# Mutations in a minibinder against a Mycobacterium transcriptional regulator

The target was a transcriptional regulator from Mycobacterium.

Target sequence: MAHRFAIRRLGALPWPHGLGKNAGDTHPYKKLDTQLGSYLGDGRYDPAVHRRAYQSADPEYRRIVLDALNQMPWSIDLLDDVDAATTLARSSSLFDQPLPDDQSQWSDWARPYCTAKGLSRSWLGCPADIGPSRIADGRHRITYLRFHRPPEHEILVRVCGLPDNDNPGSPGIGKERSKPSAIRGH

Starting minibinder: MIKLTVRELEEMVDDEDADSDDFQFLFAYLLYMLENAKGSPDYGDWQRTYREVERAFREWKRRRYGRR

A model of the two together, with the target as the first chain:
């Protein structure tokens, strides 16, 4: 199964199954989950509720969500980074070829468009990942883009034919799981 | 800001709900802690923690892109 680059309209992308996270107290998405819970109740887990709040230009929804997203380190340059990566995708024959398996092989041909933060943390190196029915990674960055670009705006994404990983809207940090030790080499 | 232990960082990056935003937040936190730890006994511990999170991020990307 393969991932590939694609150009997609923001308005055509899936809607989030949630934007809050069960994160540490200092993580902006912890407060976001609480505020969306107070405002939307269980609707905060329903992609149709998020779609309607966005499409109706609900100012309280916008305020709650952007208050959290503006605290993320990527918010400073995301809009320019996405547009630069998308322009590269449109003008480059590299997107007519299978993606290299090793992302380190992308850096030299992408260097004119990468920011000082490095390819691994740029949109080109870690774009949103769109599954068959959900945003598999990047639902917060996509939501930020939606508040700052019209629905017909086109962006570079990765597309995967695999079933979506369950989780971007689920509680995350602190979930119980099998305990590896803090030092994996017991 | 509260210090995170190596175990707490491992719990964050091993979480099945982890996404690229969690890693970008962790990198911003760790770069801030490294800058403030310069010249202290803790600096080496923060450097090692940064490298471990960097390794976890590469592993996370590999799993997501389906490469084995």
């Amino acid at each position: 199964m393969a991932h590939r680059f694609a150009i997609r309209r923001l308005g055509a992308l899936p809607w989030p199954h949630g934007l809050g996270k069960n994160a540490g107290d200092t993580h902006p998405y912890k407060k976001l989950d609480t505020q969306l819970g107070s405002y939307l109740g269980d609707g905060r887990y329903d992609p149709a509720v998020h779609r309607r709040a966005y499409q109706s230009a609900d100012p309280e929804y916008r305020r709650i969500v952007l208050d959290a997203l503006n605290q993320m380190p990527w918010s400073i340059d995301l809009l320019d980074d996405v547009d630069a990566a998308t322009t590269l995708a449109r003008s480059s024959s590299l997107f007519d070829q299978p993606l290299p398996d090793d992302q380190s092989q992308w850096s030299d041909w992408a260097r004119p468009y990468c920011t000082a933060k490095g390819l691994s943390r740029s949109w080109l190196g870690c774009p949103a990942d769109i599954g068959p029915s959900r945003i598999a990674d990047g639902r917060h960055r996509i939501t930020y883009l939606r508040f700052h670009r019209p629905p017909e705006h086109e962006i570079l994404v990765r597309v995967c034919g695999l079933p979506d990983n369950d989780n971007p809207g689920s509680p995350g940090i602190g979930k119980e799981r099998s305990k590896p030790s803090a030092i994996r080499g017991h | 800001m509260i210090k995170l232990t190596v175990r707490e960082l491992e719990e964050m990056v091993d979480d099945e709900d982890a996404d690229s935003d969690d890693f970008q937040f962790l990198f911003a936190y760790l770069l801030y802690m490294l800058e403030n730890a310069k010249g202290s006994p803790d600096y080496g511990d923060w450097q090692r923690t940064y490298r471990e999170v960097e390794r976890a991020f590469r592993e996370w990307k590999r799993r997501r892109y389906g490469r084995r």

All structures and effects on binding described here were computed, not measured.

## Trial 1: Asp19His

The binder's Asp19, in the loop before helix 2, formed salt bridges with target Lys21 and Arg139, though it also lay near the like-charged Asp137. Replacing it with histidine was disfavored by the calculation, and no reliable pose emerged. The negative charge was probably worth more beside the two basic residues than it cost beside the acidic one.

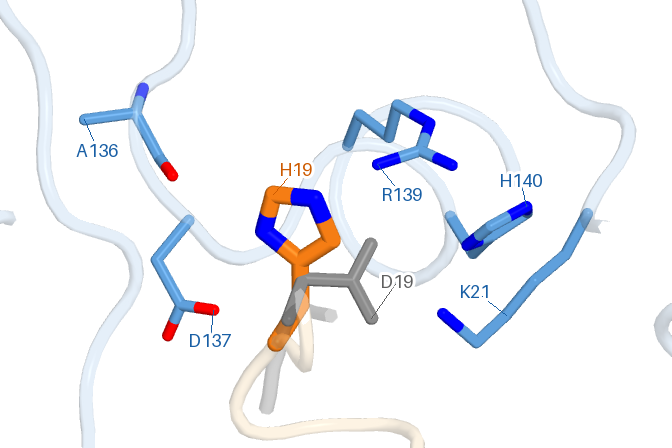
Asp19His near target Lys21, Asp137 and Arg139, with the old side chain gray, the new one orange and target residues blue. In every panel, a dashed line is a polar contact in that particular model; the text goes by what most predictions agree on, which may be fewer bonds.

## Trial 2: Arg7Lys and Ser20Arg

Arg7, in binder helix 1, had no steady contact, while Ser20, in helix 2, hydrogen-bonded to target Asp137 and Arg141. The double mutant underperformed in silico and could not be placed with confidence. A long, positive side chain may have been crowded and repelled beside target Arg141, although neither mutation was tested alone.

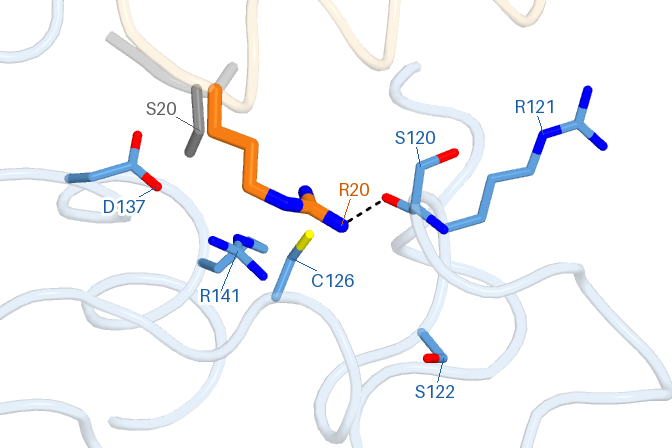
Ser20Arg with target Arg121, Cys126, Asp137 and Arg141.

## Trial 3: Phe25Leu

Phe25, in binder helix 2, rested against target His27, Pro28 and Met72. The leucine variant outperformed the starting design in silico by a wide margin and became the parent.

In a shifted pose, Leu25 touched target His27, Met72 and Pro73. The binder's Gln24 gained a hydrogen bond to the backbone of target Arg121, and its Lys61 reached target Cys126, while its Asp19 lost the salt bridge to target Arg139. A smaller hydrophobic side chain plausibly let the helix seat better than the rigid ring had.

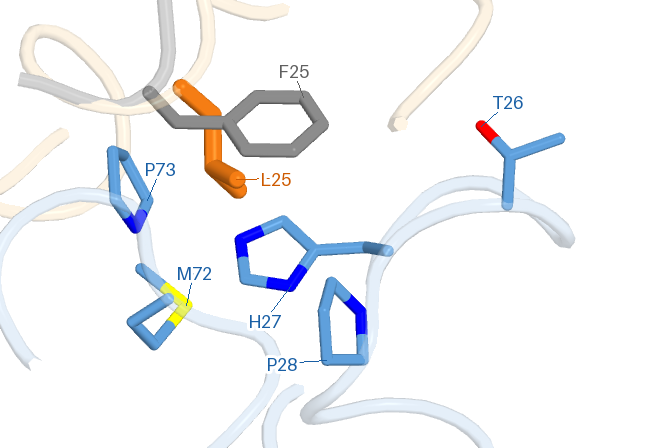
Phe25Leu with target His27, Pro28, Met72 and Pro73.

## Trial 4: Arg7Glu and Asp17Glu

The binder's Arg7 still had no lasting partner, and its loop residue Asp17 only grazed target Lys21. With glutamate at both positions, the design performed on a par with the parent in silico, and the parent was kept. The pose moved, but neither residue gained a contact, suggesting that little depended on them in this background.

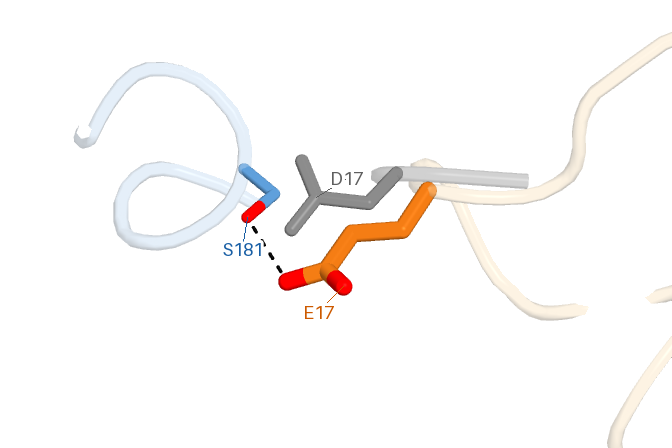
Asp17Glu with target Ser181.

## Trial 5: Glu16Asn and Gln24Ala

The binder's loop residue Glu16 brushed target Gly174, Glu176 and Arg177. Gln24 lay against target Trp74 and hydrogen-bonded to the Arg121 backbone. The calculation favored the pair of mutations, and both were carried forward.

Asn16 only skimmed target His186, and Ala24 kept the Trp74 contact. As the pose shifted, the binder's N-terminus engaged: Met1 packed against target Pro73, and both Met1 and Ile2 made backbone hydrogen bonds to target Gln71. These gains may have outweighed the hydrogen bonds that binder Asp21 lost with target Tyr29 and Trp74. Neither mutation could be credited separately.

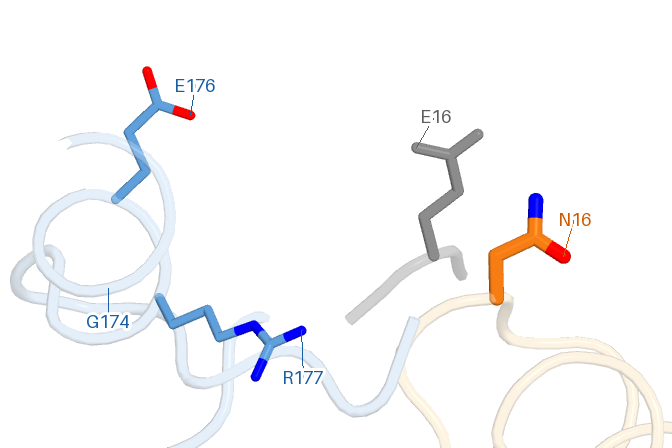
Glu16Asn with target Gly174, Glu176 and Arg177.

## Trial 6: Ala24Ile and Leu25Phe

In the new parent, Ala24 sat against target Trp74, and Leu25 against target Pro28 and Pro73. Enlarging both was strongly disfavored by the calculation, which gave no dependable pose. This face of helix 2 seemed to have little spare room, consistent with the earlier preference for leucine over phenylalanine, though the share due to Ile24 was unknown.

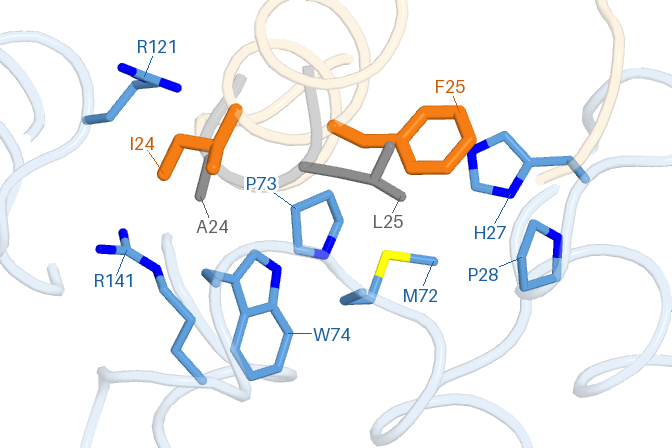
Leu25Phe and Ala24Ile with target His27, Pro28, Pro73 and Trp74.

## Trial 7: Asp17Glu

The binder's Asp17 now made a backbone hydrogen bond to target Lys21 and a salt bridge with target Arg184. Glutamate underperformed the parent in silico.

Glu17 kept the backbone bond but lost the salt bridge. The pose shifted, restoring binder Asp21's hydrogen bonds to target Tyr29 and Trp74 while breaking N-terminal contacts with target Gln71 and Pro73. Side-chain length may have mattered only once position 17 was engaged, which would fit the neutral result in trial 4.

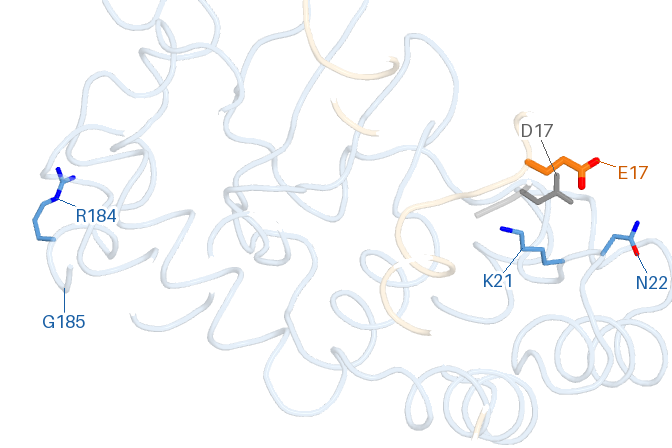
Asp17Glu with target Lys21, Asn22 and Arg184.

## Trial 8: Asp17Trp

The same aspartate, with its links to target Lys21 and Arg184, was changed to tryptophan. This variant underperformed heavily in silico, and its placement was uncertain. Losing the charge while adding a bulky ring probably disturbed the loop more than lengthening the acid had.

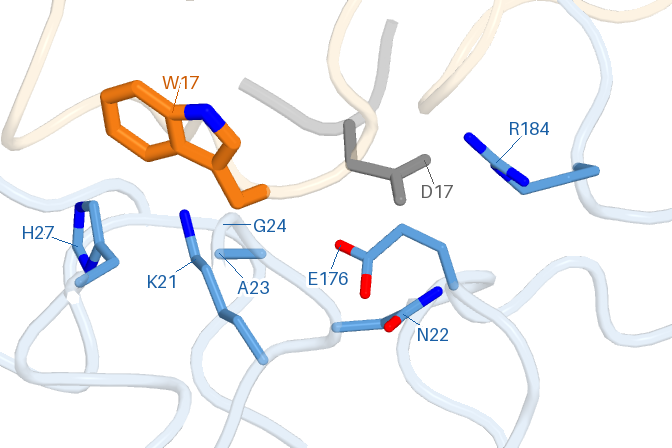
Asp17Trp with target Lys21, Asn22, His27 and Arg184.

## Trial 9: Ile2Gln and Ala24Ser

The binder's Ile2 packed against target Pro28, Gln71 and Pro73 and paired its backbone with that of Gln71. Ala24 touched target Trp74. The calculation disfavored making the two positions polar.

In the altered pose, Gln2 had no stable contact, Ser24 only brushed target Pro73 and Trp74, and binder Met1 lost its hold on target Gln71 and Pro73. Proline and tryptophan surfaces generally suit nonpolar partners, so either mutation could have been responsible.

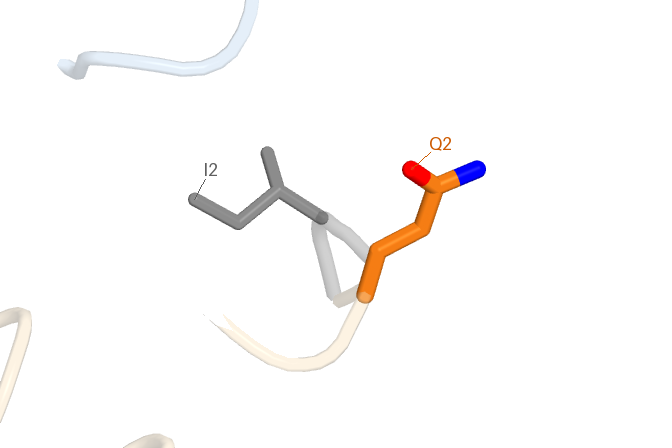
Ile2Gln, with the old binder laid onto the new pose and no target residue near enough to draw.

## Trial 10: Asn16Asp and Trp60Phe

Asn16 made only glancing contact with target His186, whereas Trp60, in binder helix 3, lay against target Cys126 and Asp137. The pair was disfavored by a large margin in the calculation.

Asp16 found no regular partner, Phe60 scarcely reached target Asp137, and the pose moved at the expense of N-terminal contacts. The smaller ring probably could not cover the surface that tryptophan had, though the added charge at position 16 may also have contributed.

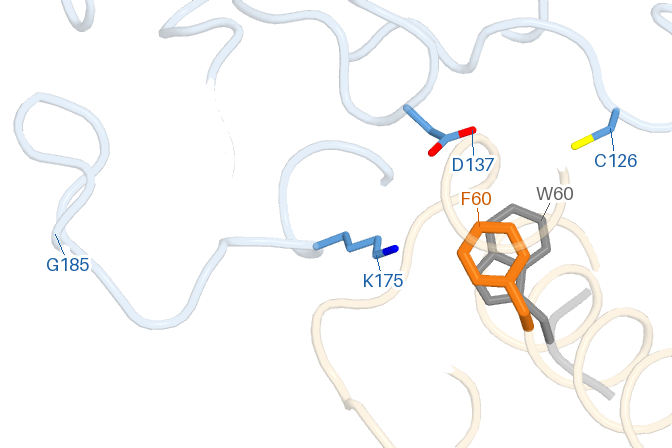
Trp60Phe with target Cys126 and Asp137.

## Trial 11: Phe57Leu and Arg64Lys

In binder helix 3, Phe57 contacted target Ser120 and Cys126, and Arg64 formed a salt bridge with target Asp129. In silico, the double mutant greatly underperformed the parent.

Leu57 kept only the Ser120 contact. Lys64 left Asp129, instead lying against target Ala136 and Asp137 and hydrogen-bonding to the Ala136 backbone. The pose shifted, and N-terminal contacts were lost again. Both replacements preserved the general chemistry, so reach and shape seemed to matter at one or both sites.

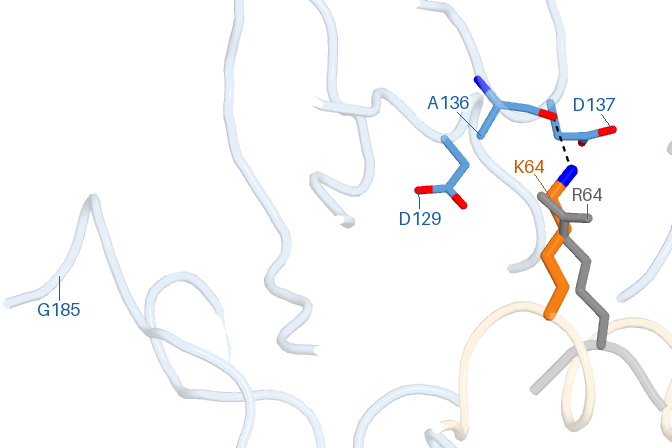
Arg64Lys with target Asp129, Ala136 and Asp137.

## Trial 12: Tyr65His

Tyr65, near the end of binder helix 3, packed against target His3, Asp129 and Arg158 and hydrogen-bonded to Asp129. Histidine was disfavored by the calculation. It retained only the Arg158 contact, and the changed pose cost contacts at the binder's N-terminus. The shorter ring, lacking tyrosine's hydroxyl, was probably unable to span all three partners.

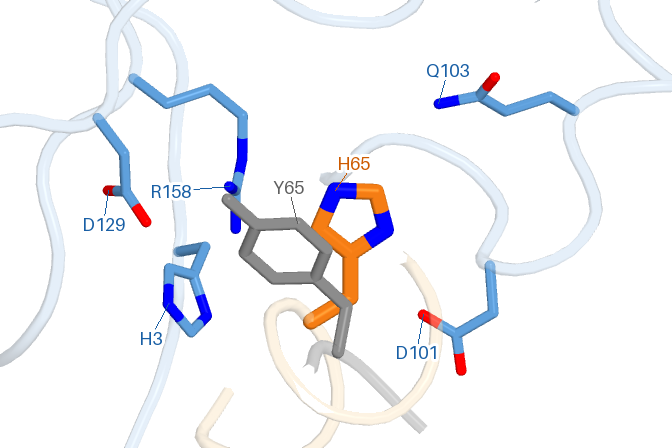
Tyr65His with target His3, Asp129 and Arg158.

## Trial 13: Asp22Gln and Leu25Val

Asp22, in binder helix 2, made a salt bridge with target Lys21 and a hydrogen bond to target His27. Leu25 rested on target Pro28 and Pro73. Together the mutations underperformed badly in silico, leaving no trustworthy pose. Glutamine could not supply the charge, and valine is shorter than leucine and less suited to a helix. Either could have explained the result.

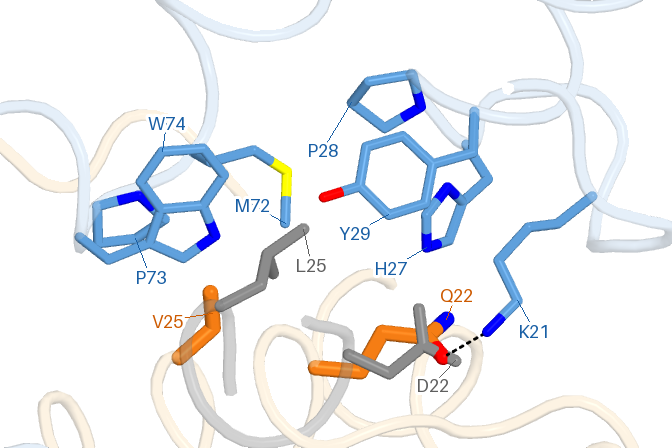
Leu25Val and Asp22Gln with target Lys21, His27, Pro28 and Pro73.

## Trial 14: Asp17Phe and Ala28Lys

The binder's Asp17 engaged target Lys21 and Arg184, and its Ala28, in helix 2, sat against target Pro73 and Trp74. The calculation strongly disfavored this variant and did not place it reliably. Since tryptophan alone at position 17 had done similar harm, phenylalanine may have been enough. Lysine looked ill-suited to a snug nonpolar contact, but its effect was not isolated.

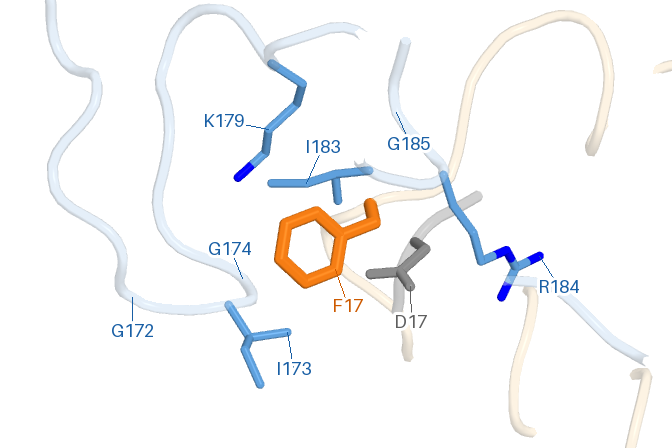
Asp17Phe with target Ile173, Ile183 and Arg184.

## Trial 15: Ile2Leu

The binder's Ile2, which contacted target Pro28, Gln71 and Pro73, was exchanged for its isomer. Leucine underperformed in silico. The pose changed, Leu2 touched target Thr26 instead, and binder Met1 came away from target Gln71 and Pro73. Hydrophobicity alone appeared insufficient: isoleucine's β-branched shape, which glutamine also lacked, may have helped hold the backbone against Gln71.

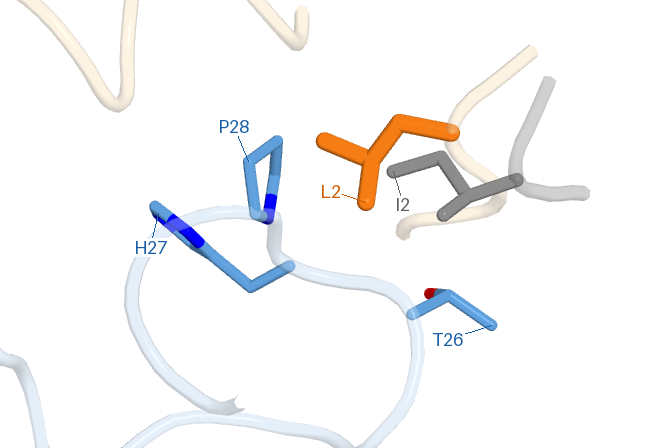
Ile2Leu with target Thr26, His27 and Pro28, the old binder laid onto the new pose.

## Trial 16: Asp17Glu and Asp42Tyr

Asp17 bonded to target Lys21 and Arg184, while Asp42, in binder helix 3, had no consistent target contact. This combination was disfavored by the calculation. Glu17 kept just the backbone bond to Lys21, Tyr42 found no steady partner, and N-terminal contacts with target Gln71 and Pro73 were lost as the pose shifted. The resemblance to trial 7 suggested that Asp17Glu was sufficient to account for the decline.

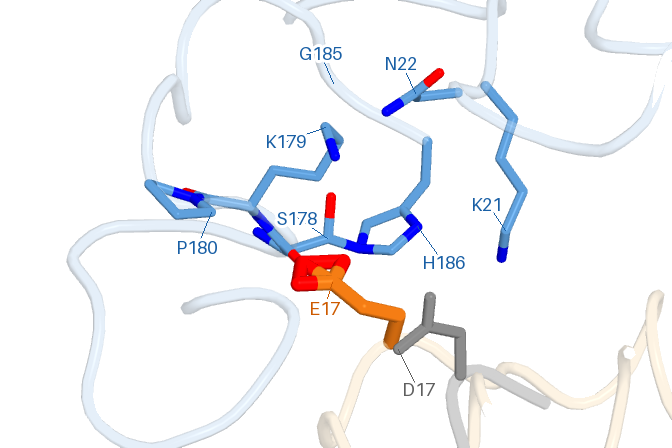
Asp17Glu with target Lys21, Asn22 and His186.

## Trial 17: Arg58Asp and Lys61Leu

In binder helix 3, Arg58 had no persistent contact, and Lys61 both packed against and hydrogen-bonded to target Gln103. The double mutant outperformed the parent in silico, and both mutations were kept.

Leu61 preserved the packing without the hydrogen bond, Asp58 made no steady contact, and binder Asp22 gained a contact with target Tyr29. These small changes did not clearly explain the improvement or show which mutation produced it.

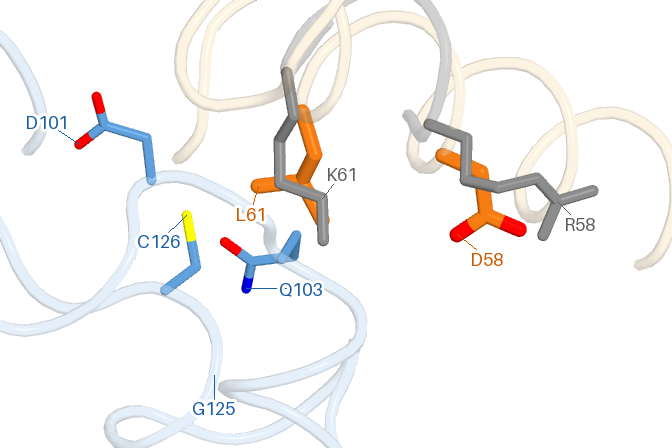
Lys61Leu and Arg58Asp with target Asp101, Gln103 and Cys126.

## The final design

The best design came from trial 17 and carried Glu16Asn, Gln24Ala, Phe25Leu, Arg58Asp and Lys61Leu. It far outperformed the starting design in silico, and its interface was predicted with confidence.

Final minibinder: MIKLTVRELEEMVDDNDADSDDFALLFAYLLYMLENAKGSPDYGDWQRTYREVERAFDEWLRRRYGRR

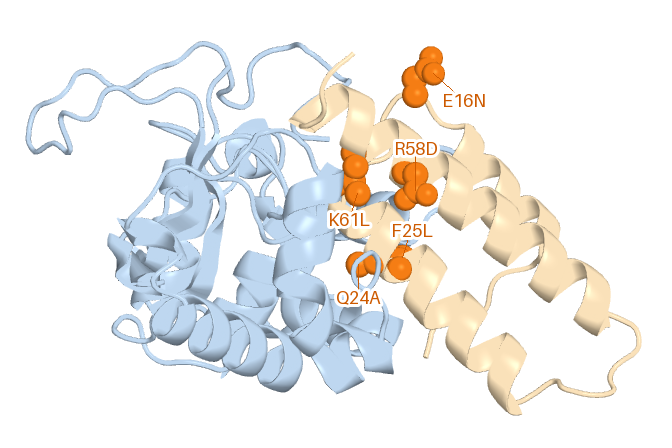
The final complex, with the target pale blue, the binder pale orange and side chains that differ from the start as orange spheres.

## What the predictions favored at this target

The predictions favored short acidic and polar side chains where the binder's loop entered helix 2. Asp17, Asp19 and Asp22 gathered around target Lys21, and Ser20 hydrogen-bonded to target Asp137 and Arg141. Asp21, never mutated, formed a salt bridge with target Arg141. Histidine at 19 was disfavored, as were glutamate and especially tryptophan at 17 once that residue was engaged.

Against target Pro28, Pro73 and Trp74, the preference was for compact nonpolar residues. Leucine at binder position 25 gave the only gain traceable to a single mutation. Alanine at 24 and 28 accompanied it, although alternatives there were tested only in pairs. Isoleucine was preferred at position 2, where the N-terminal backbone bonded to target Gln71. Contacts at this terminus were lost in every later underperforming variant with a usable pose, even when Asp21 gained hydrogen bonds.

Helix 3 appeared to need larger side chains: Phe57 and Trp60 against target Cys126, and Arg64 and Tyr65 reaching target Asp129. Leucine was compatible with position 61, beside target Gln103. Overall, the predictions argued against removing the acids near target Lys21, crowding the contact face of helix 2, or shortening the aromatic residues and Arg64 in helix 3.